# Mutating a minibinder against YxlF

The target is YxlF, a putative ABC transporter ATP-binding protein from Pseudomonadota: MDQILLPLEIKNITKSFNEHKVLKDVSLSVNQGEIFGLIGLNGVGKTTLIKIILDLLKQDDGSCNFFGIDNTSTNSRENISYLPEKFYPSQFLTGKEFLSLTLSYHKKDYDDVAVNMLAEKLGLDFKVLDNKIGKYSKGMGQKLGLLSVFLCQSPLMILDEPMSGLDPSARIQLKNMLLNYITSSNKTVFFSSHILSDIDEICNRIAVIDDGNLIFLGTPARFKKYYNESSLEQAFIKAIKKDESIFP

The starting binder has 94 residues: GRRTVLTLDVVLDVRPSAREQAFRILERLARILARRFGVKVVIERLEGNRIRFIFRDERTGREVRINIVLKDGFHFPFLDAGEEIDRRLERLRQ

Predicted complex (target, then binder):
Amino acid sequence: MDQILLPLEIKNITKSFNEHKVLKDVSLSVNQGEIFGLIGLNGVGKTTLIKIILDLLKQDDGSCNFFGIDNTSTNSRENISYLPEKFYPSQFLTGKEFLSLTLSYHKKDYDDVAVNMLAEKLGLDFKVLDNKIGKYSKGMGQKLGLLSVFLCQSPLMILDEPMSGLDPSARIQLKNMLLNYITSSNKTVFFSSHILSDIDEICNRIAVIDDGNLIFLGTPARFKKYYNESSLEQAFIKAIKKDESIFP
Amino acid sequence: GRRTVLTLDVVLDVRPSAREQAFRILERLARILARRFGVKVVIERLEGNRIRFIFRDERTGREVRINIVLKDGFHFPFLDAGEEIDRRLERLRQ
Repeated sequence: MDQILLPLEIKNITKSFNEHKVLKDVSLSVNQGEIFGLIGLNGVGKTTLIKIILDLLKQDDGSCNFFGIDNTSTNSRENISYLPEKFYPSQFLTGKEFLSLTLSYHKKDYDDVAVNMLAEKLGLDFKVLDNKIGKYSKGMGQKLGLLSVFLCQSPLMILDEPMSGLDPSARIQLKNMLLNYITSSNKTVFFSSHILSDIDEICNRIAVIDDGNLIFLGTPARFKKYYNESSLEQAFIKAIKKDESIFP
Repeated sequence: GRRTVLTLDVVLDVRPSAREQAFRILERLARILARRFGVKVVIERLEGNRIRFIFRDERTGREVRINIVLKDGFHFPFLDAGEEIDRRLERLRQ
């Protein structure tokens, strides 16, 4: 019987800074071929958890595996692409130069056809890629970052607040691109967001974190049903006010 | 002799096994920026997971030194420090 290796598995993660507990025994797993959403208010541990997952910050206890390989192992990283919440590329690079450097880190060549196709989907005129990033709006910069992670074609894509700075049209296109990403190549997406309507539309499963605790793990539909709400936002508001842990 | 030196120290988290690839990417970045600003760059690989870029404006003799220490971990190196490097290079040409 073949074992199915989980793209991401987190077991009993704890983290404190001095005496302040930021993560209080968080466990979750992400299945292959799904879009998984991490939900919580700012300051509740989302970014800390993502940093631990990426081995940018060491947990106090617990473990994290990518496809059965410990996240501290070099080999675990070759299957991962990551878009941070904020990134600060040189304003004097062109978009093409930024993408070329990013792709070379992932041992990939710049493919004009793939680049132009994805840029057009995001509403970024591919000719803009010849311009310096300093000429880009915030939304164009976000599209460039998104383009870089989609072009890597990694089995697991980790996105921190990927909708931030996007106009409504680009947000719709990103959701469609994420849905297509998981169906066409057996790929997986893990992302954080505070925009719950977007999560409800595209996520197969979600984890809700409040005050360093995992208070729900399951589908958006079950979360809404448990709180008797038709919107994810209202269910979320009820969940954090009750301070109740829910695992399906 | 140097006339003026502007220094920037950067810490980037990179896995030991990805260190050579990260150095090559950082060197490519440095050469692109040097060309863009019309300055020369000297690249020095140092002991202990360190690399130094020395950008020199030949007309003024001013320098910017960017010291990068690669620590254990992994992230996308130039996403973290690109704007800070830009600010130093802009002051070089000021």

The site spans a target helix bearing L101, T102 and Y105, a loop containing Y88, F92 and L93, and a patch around R77. Every structure and outcome here is computed, and none comes from an assay. Each variant mutates the baseline, the best binder so far.

## R15→L, Q21→Y, F78→D

Binder R15 forms a salt bridge with target D55, Q21 hydrogen-bonds to the target backbone at S104 and Y105, and F78 rests on target L101 and T102. Do R15→L, Q21→Y and F78→D loosen the binder's hold?

Yes, the predicted hold is far weaker, with no reliable pose. Putting a charge against leucine is plausibly costly, though any of the three could be responsible.

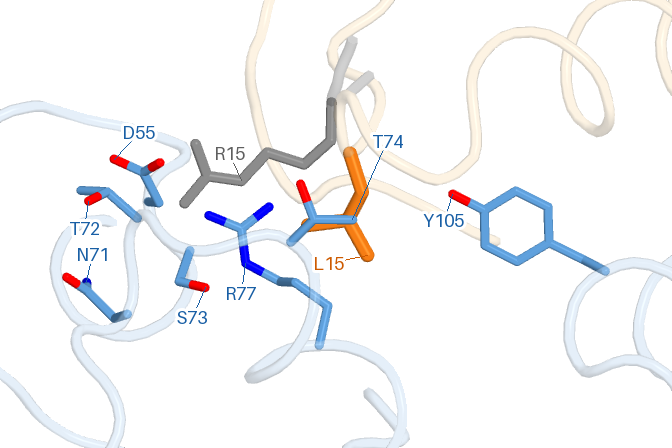
R15→L near target D55, T74 and R77, with the old side chain gray, the new one orange and target residues blue. Throughout, dashed lines are the polar contacts of just the one model drawn; the text goes by what most predictions agree on, which may be fewer bonds.

## A18→R, I25→A

Binder A18 grazes target Y105, while I25 lies against target L101 and Y105. Suppose A18→R and I25→A are present. Is this a poorer binder?

No, it is predicted to be a better one, and becomes the baseline. R18 forms a salt bridge with target E78, hydrogen-bonds to H106 and lies along Y105 and K107, while A25 makes little contact. Arginine's reach and charge may help, but the mutations are not tested separately.

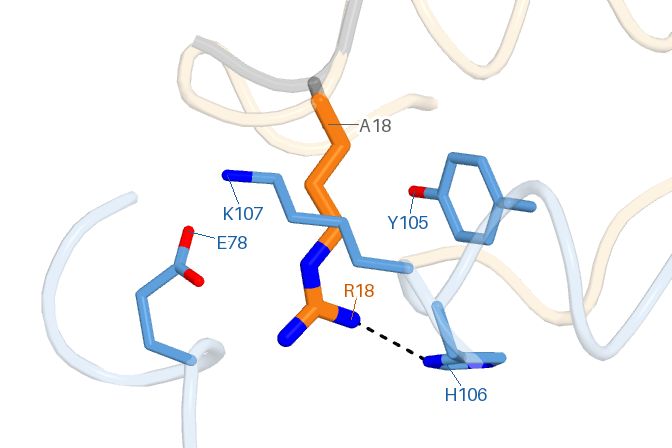
A18→R beside target E78, Y105, H106 and K107.

## R15→Y, I32→V, F78→K

Binder R15 now hydrogen-bonds to the target backbone at R77, E78 and I80. I32 meets target L93 and E97, and F78 meets L101. Do R15→Y, I32→V and F78→K raise, lower or preserve binding?

They lower predicted binding sharply, leaving no dependable pose. Position 78 again receives a charge beside a hydrophobic surface, a possible cause.

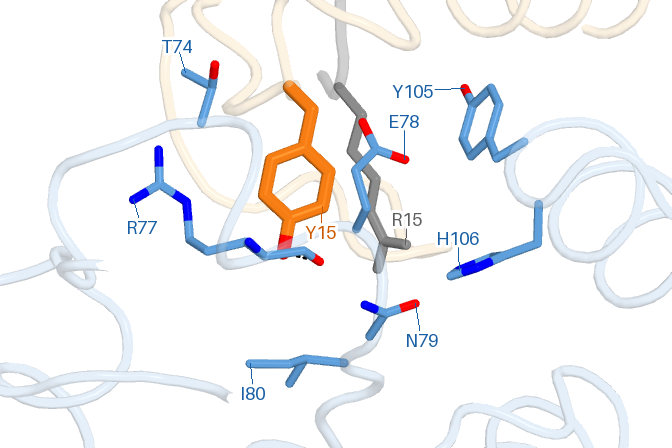
R15→Y near target R77, E78 and I80.

## R28→A, F78→I, L79→F

Binder R28 hydrogen-bonds to target S100 and S104, and F78 touches L101. Binder L79 contacts target P84, F87 and F98 and pairs with the Y88 backbone. Is the variant with R28→A, F78→I and L79→F an improvement?

No, it is predicted to be on par, so the baseline stays. A28 loses the hydrogen bonds, I78 still touches target L101, and F79 keeps only F98. Position 78 seems to accept another hydrophobic side chain, and R28's bonds look dispensable.

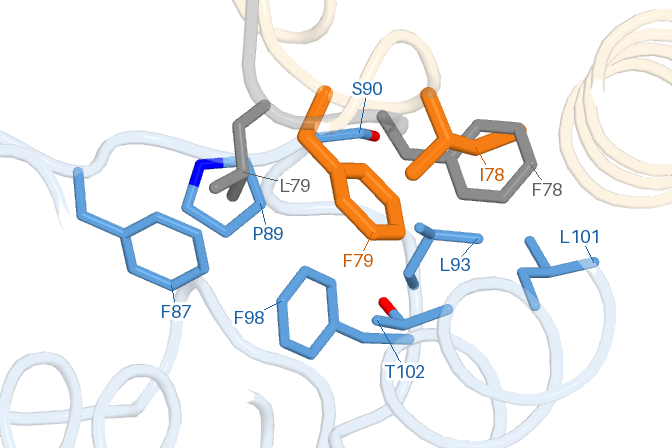
F78→I and L79→F near target F87, F98 and L101.

## F74→N, D86→Y

Binder F74 nestles among target L54, R77, I80, S81 and Y82. Binder D86 hydrogen-bonds to target S90 and the Q91 backbone. Do F74→N and D86→Y weaken the hold?

Yes, the modelled hold is much weaker, and the pose changes. N74 touches target L57, while Y86 meets F92 and hydrogen-bonds to K132. Losing both a hydrophobic anchor and aspartate's hydrogen bonds may unseat the binder.

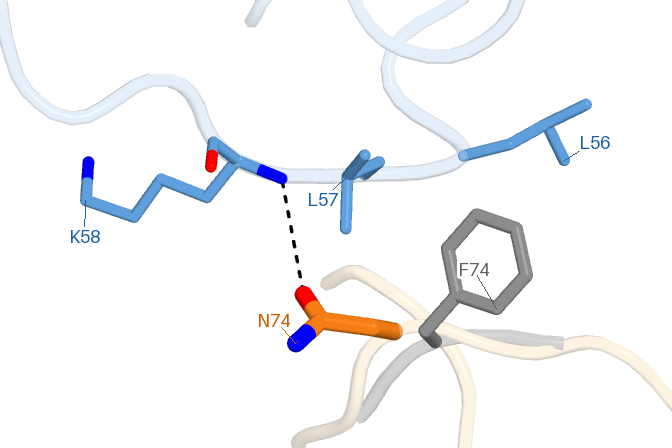
F74→N with target L56, L57 and K58.

## R28→N, D72→Y, D86→T

Binder R28 bonds to target S100 and S104, D86 bonds to S90 and Q91, and D72 only brushes T74 and R77. With R28→N, D72→Y and D86→T, would binding be poorer?

Yes, far poorer in the prediction, which settles on no clear pose. Since alanine is tolerated at 28, suspicion falls more on the lost aspartates.

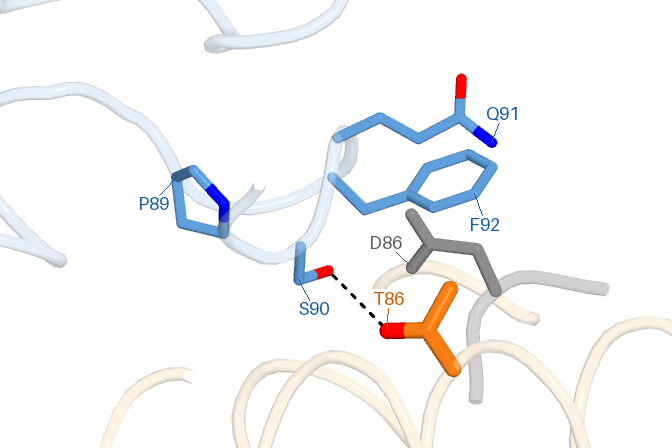
D86→T beside target S90, Q91 and F92.

## V14→W, G73→P, P77→E

Binder V14 and P77 both touch target Y105, while G73 skims T74 and R77. Do V14→W, G73→P and P77→E raise, lower or preserve binding?

They lower computed binding greatly, and no trustworthy pose emerges. Tryptophan may crowd target Y105, and removing a glycine and relocating a proline could distort the binder's loop.

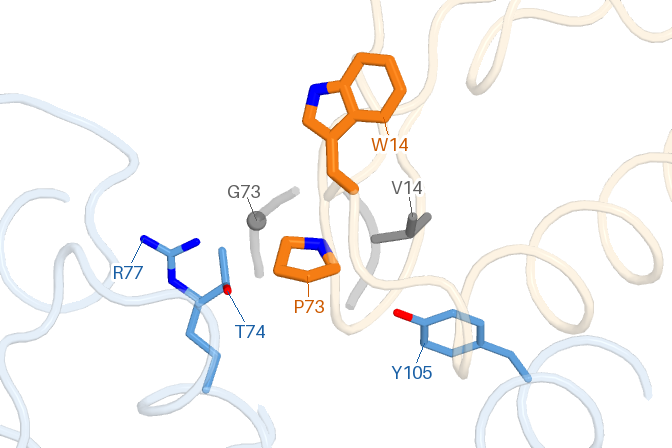
V14→W and G73→P near target T74, R77 and Y105.

## L29→M, F74→L, F76→N

Binder L29 contacts target L93 and L101, F74 fills the patch around L54 and I80, and F76 touches T102 and S148. Does the variant with L29→M, F74→L and F76→N improve on the baseline?

Yes, it is a predicted improvement and the new baseline. M29 keeps the same partners, L74 retains target L54, R77 and I80, and N76 hydrogen-bonds to T102. An amide may suit that threonine's hydroxyl better than a ring does, though no mutation can be credited alone.

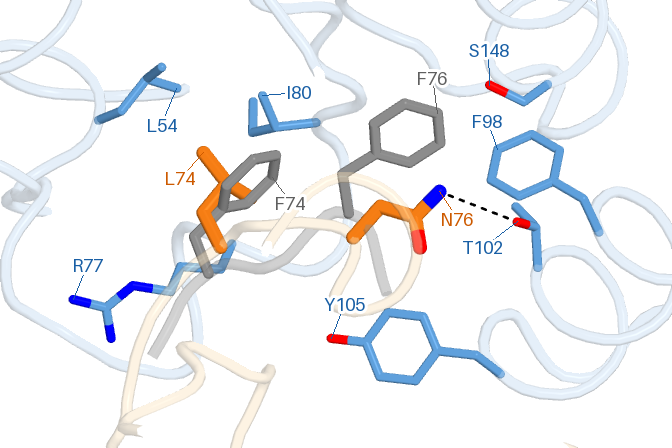
F74→L and F76→N among target L54, R77, I80 and T102.

## L33→F, P77→I

Binder L33 sits against target F92 and L93, and P77 against Y105. Do L33→F and P77→I reduce the hold?

Yes, the predicted hold drops steeply. F33 adds contact with target S90, but I77 has no stable partner, and binder H75 loses its backbone bond to Y105. Proline may be shaping this loop, or phenylalanine may be too bulky.

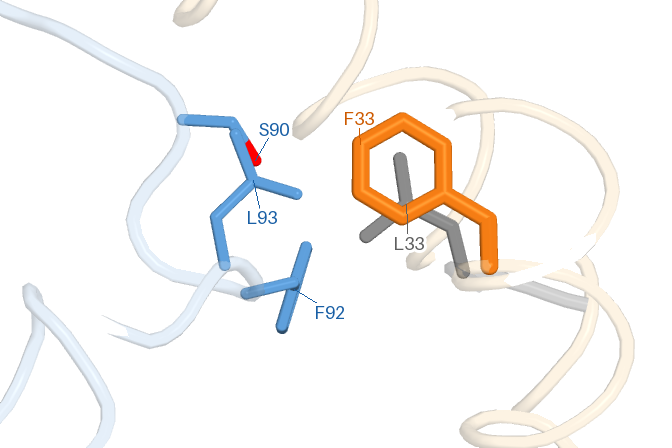
L33→F beside target S90, F92 and L93.

## R15→I, P16→A

Binder R15 hydrogen-bonds to target H106 and the backbone of R77 and I80, while P16 touches T74. Suppose R15→I and P16→A are made. Is the binder poorer?

No, it is computed to be better, and both mutations carry forward. I15 lies against target R77 and E78 and keeps its backbone bond to Y105, and A16 still touches T74. Binder D72 gains a backbone bond to target R77. Removing a positive charge beside that arginine may help. If so, the earlier leucine and tyrosine variants suffer from their shape or their companion mutations.

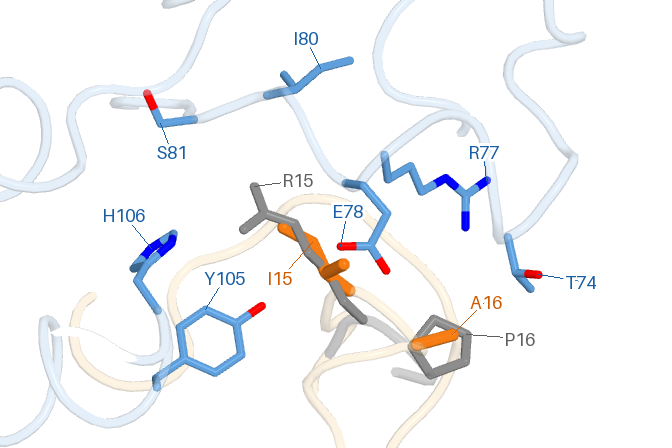
R15→I and P16→A near target T74, R77 and E78.

## D13→P, E83→R

Binder D13 grazes target L56, while E83 lies against Y88 and pairs with its backbone. Do D13→P and E83→R raise, lower or preserve binding?

They preserve predicted binding, and the baseline stands. P13 makes no lasting contact. R83 still rests on target Y88, though without the backbone bond, suggesting that a long side chain of either charge can lie there.

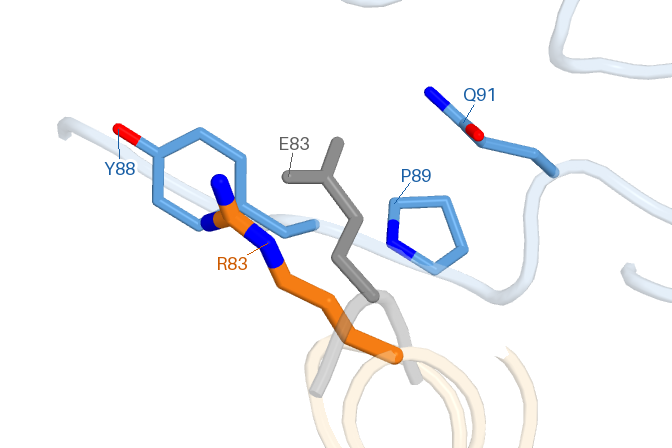
E83→R beside target Y88, P89 and Q91.

## L79→G, D80→T

Binder L79 touches target F87 and F98 and bonds to the backbone of Y88, which D80 only brushes. Is the variant with L79→G and D80→T an improvement?

No, it is modelled as about equal and is not kept. G79 retains the backbone bond, and T80 remains marginal. The leucine side chain appears expendable, although the contacts do not explain why losing it and three backbone bonds elsewhere costs so little.

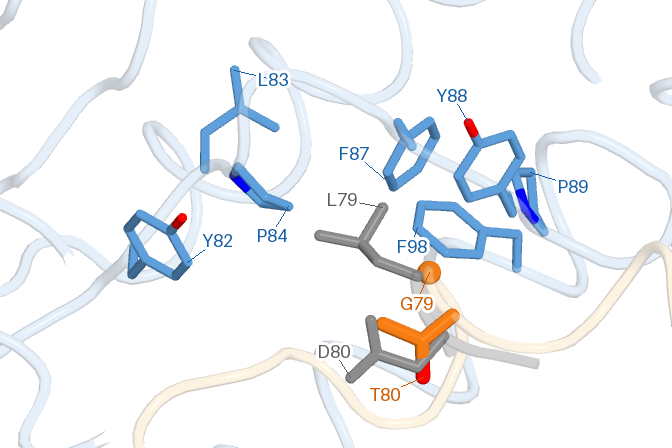
L79→G and D80→T near target F87, Y88 and F98.

## L33→F, G73→A, P77→I

Binder L33 contacts target F92, G73 skims R77, and P77 rests on Y105. Do L33→F, G73→A and P77→I loosen the hold?

Yes, the predicted hold is reduced. F33 again reaches target S90, F92 and L93, A73 adds little, and I77 only grazes Y105. Backbone bonds from binder D72 and E83 disappear. F33's extra contacts apparently cannot offset the changes, as on the earlier baseline.

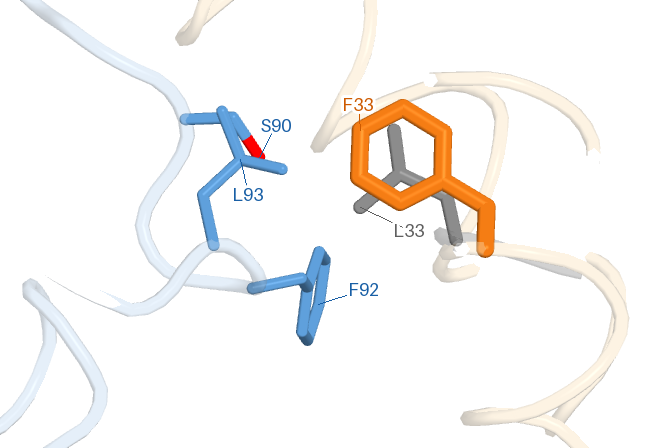
L33→F with target S90, F92 and L93.

## G73→A, E83→R

Binder G73 has only slight contact with target R77, and E83 rests on and bonds to Y88. With G73→A and E83→R, is this a poorer binder?

Yes, it is predicted to be poorer, despite a new salt bridge between binder D72 and target R77. A73 brushes target D55, L56 and R77, and R83 stays on Y88. Because E83→R is tolerated alongside D13→P, G73→A is the likelier cause, perhaps because the loop needs glycine's backbone freedom.

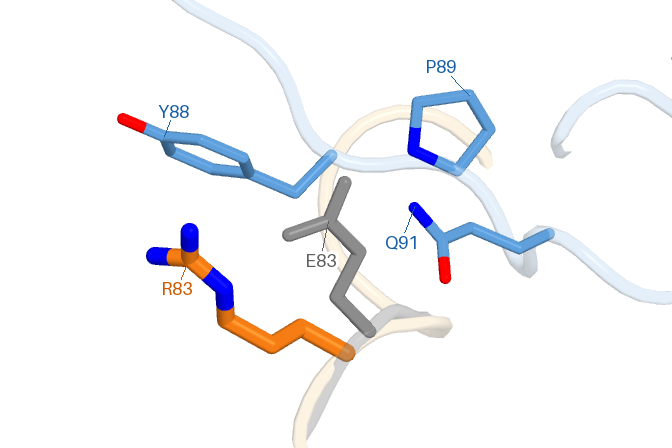
E83→R with target Y88, P89 and Q91.

## What the target wants

The best design carries R15→I, P16→A, A18→R, I25→A, L29→M, F74→L and F76→N, and is predicted to bind far better than the starting binder: GRRTVLTLDVVLDVIASRREQAFRALERMARILARRFGVKVVIERLEGNRIRFIFRDERTGREVRINIVLKDGLHNPFLDAGEEIDRRLERLRQ

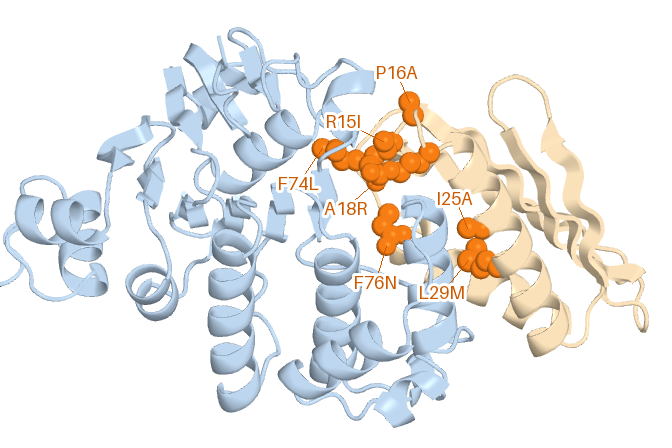
The final complex, with the target pale blue, the binder pale orange and the mutated side chains as orange spheres.

The predictions favor hydrophobic binder side chains at 29, 32, 33, 37 and 78, covering target F92, L93, F98 and L101. They also favor leucine at 74 against target L54 and I80, and isoleucine at 15 beside R77. Binder V14, Q21 and P77 gather around target Y105.

The favored polar contacts join binder R18 to target E78 and H106, N76 to T102, R36 to E97, and D86 to S90 and Q91. Target Y88 pairs with the binder's backbone, and side chains at binder 28, 79 and 83 seem more forgiving.

The models argue against a charge at binder 78, against replacing G73, P77 or D86, and against combining F33 with I77 or N74 with Y86. Since every variant carries several mutations, each single-position preference remains an inference.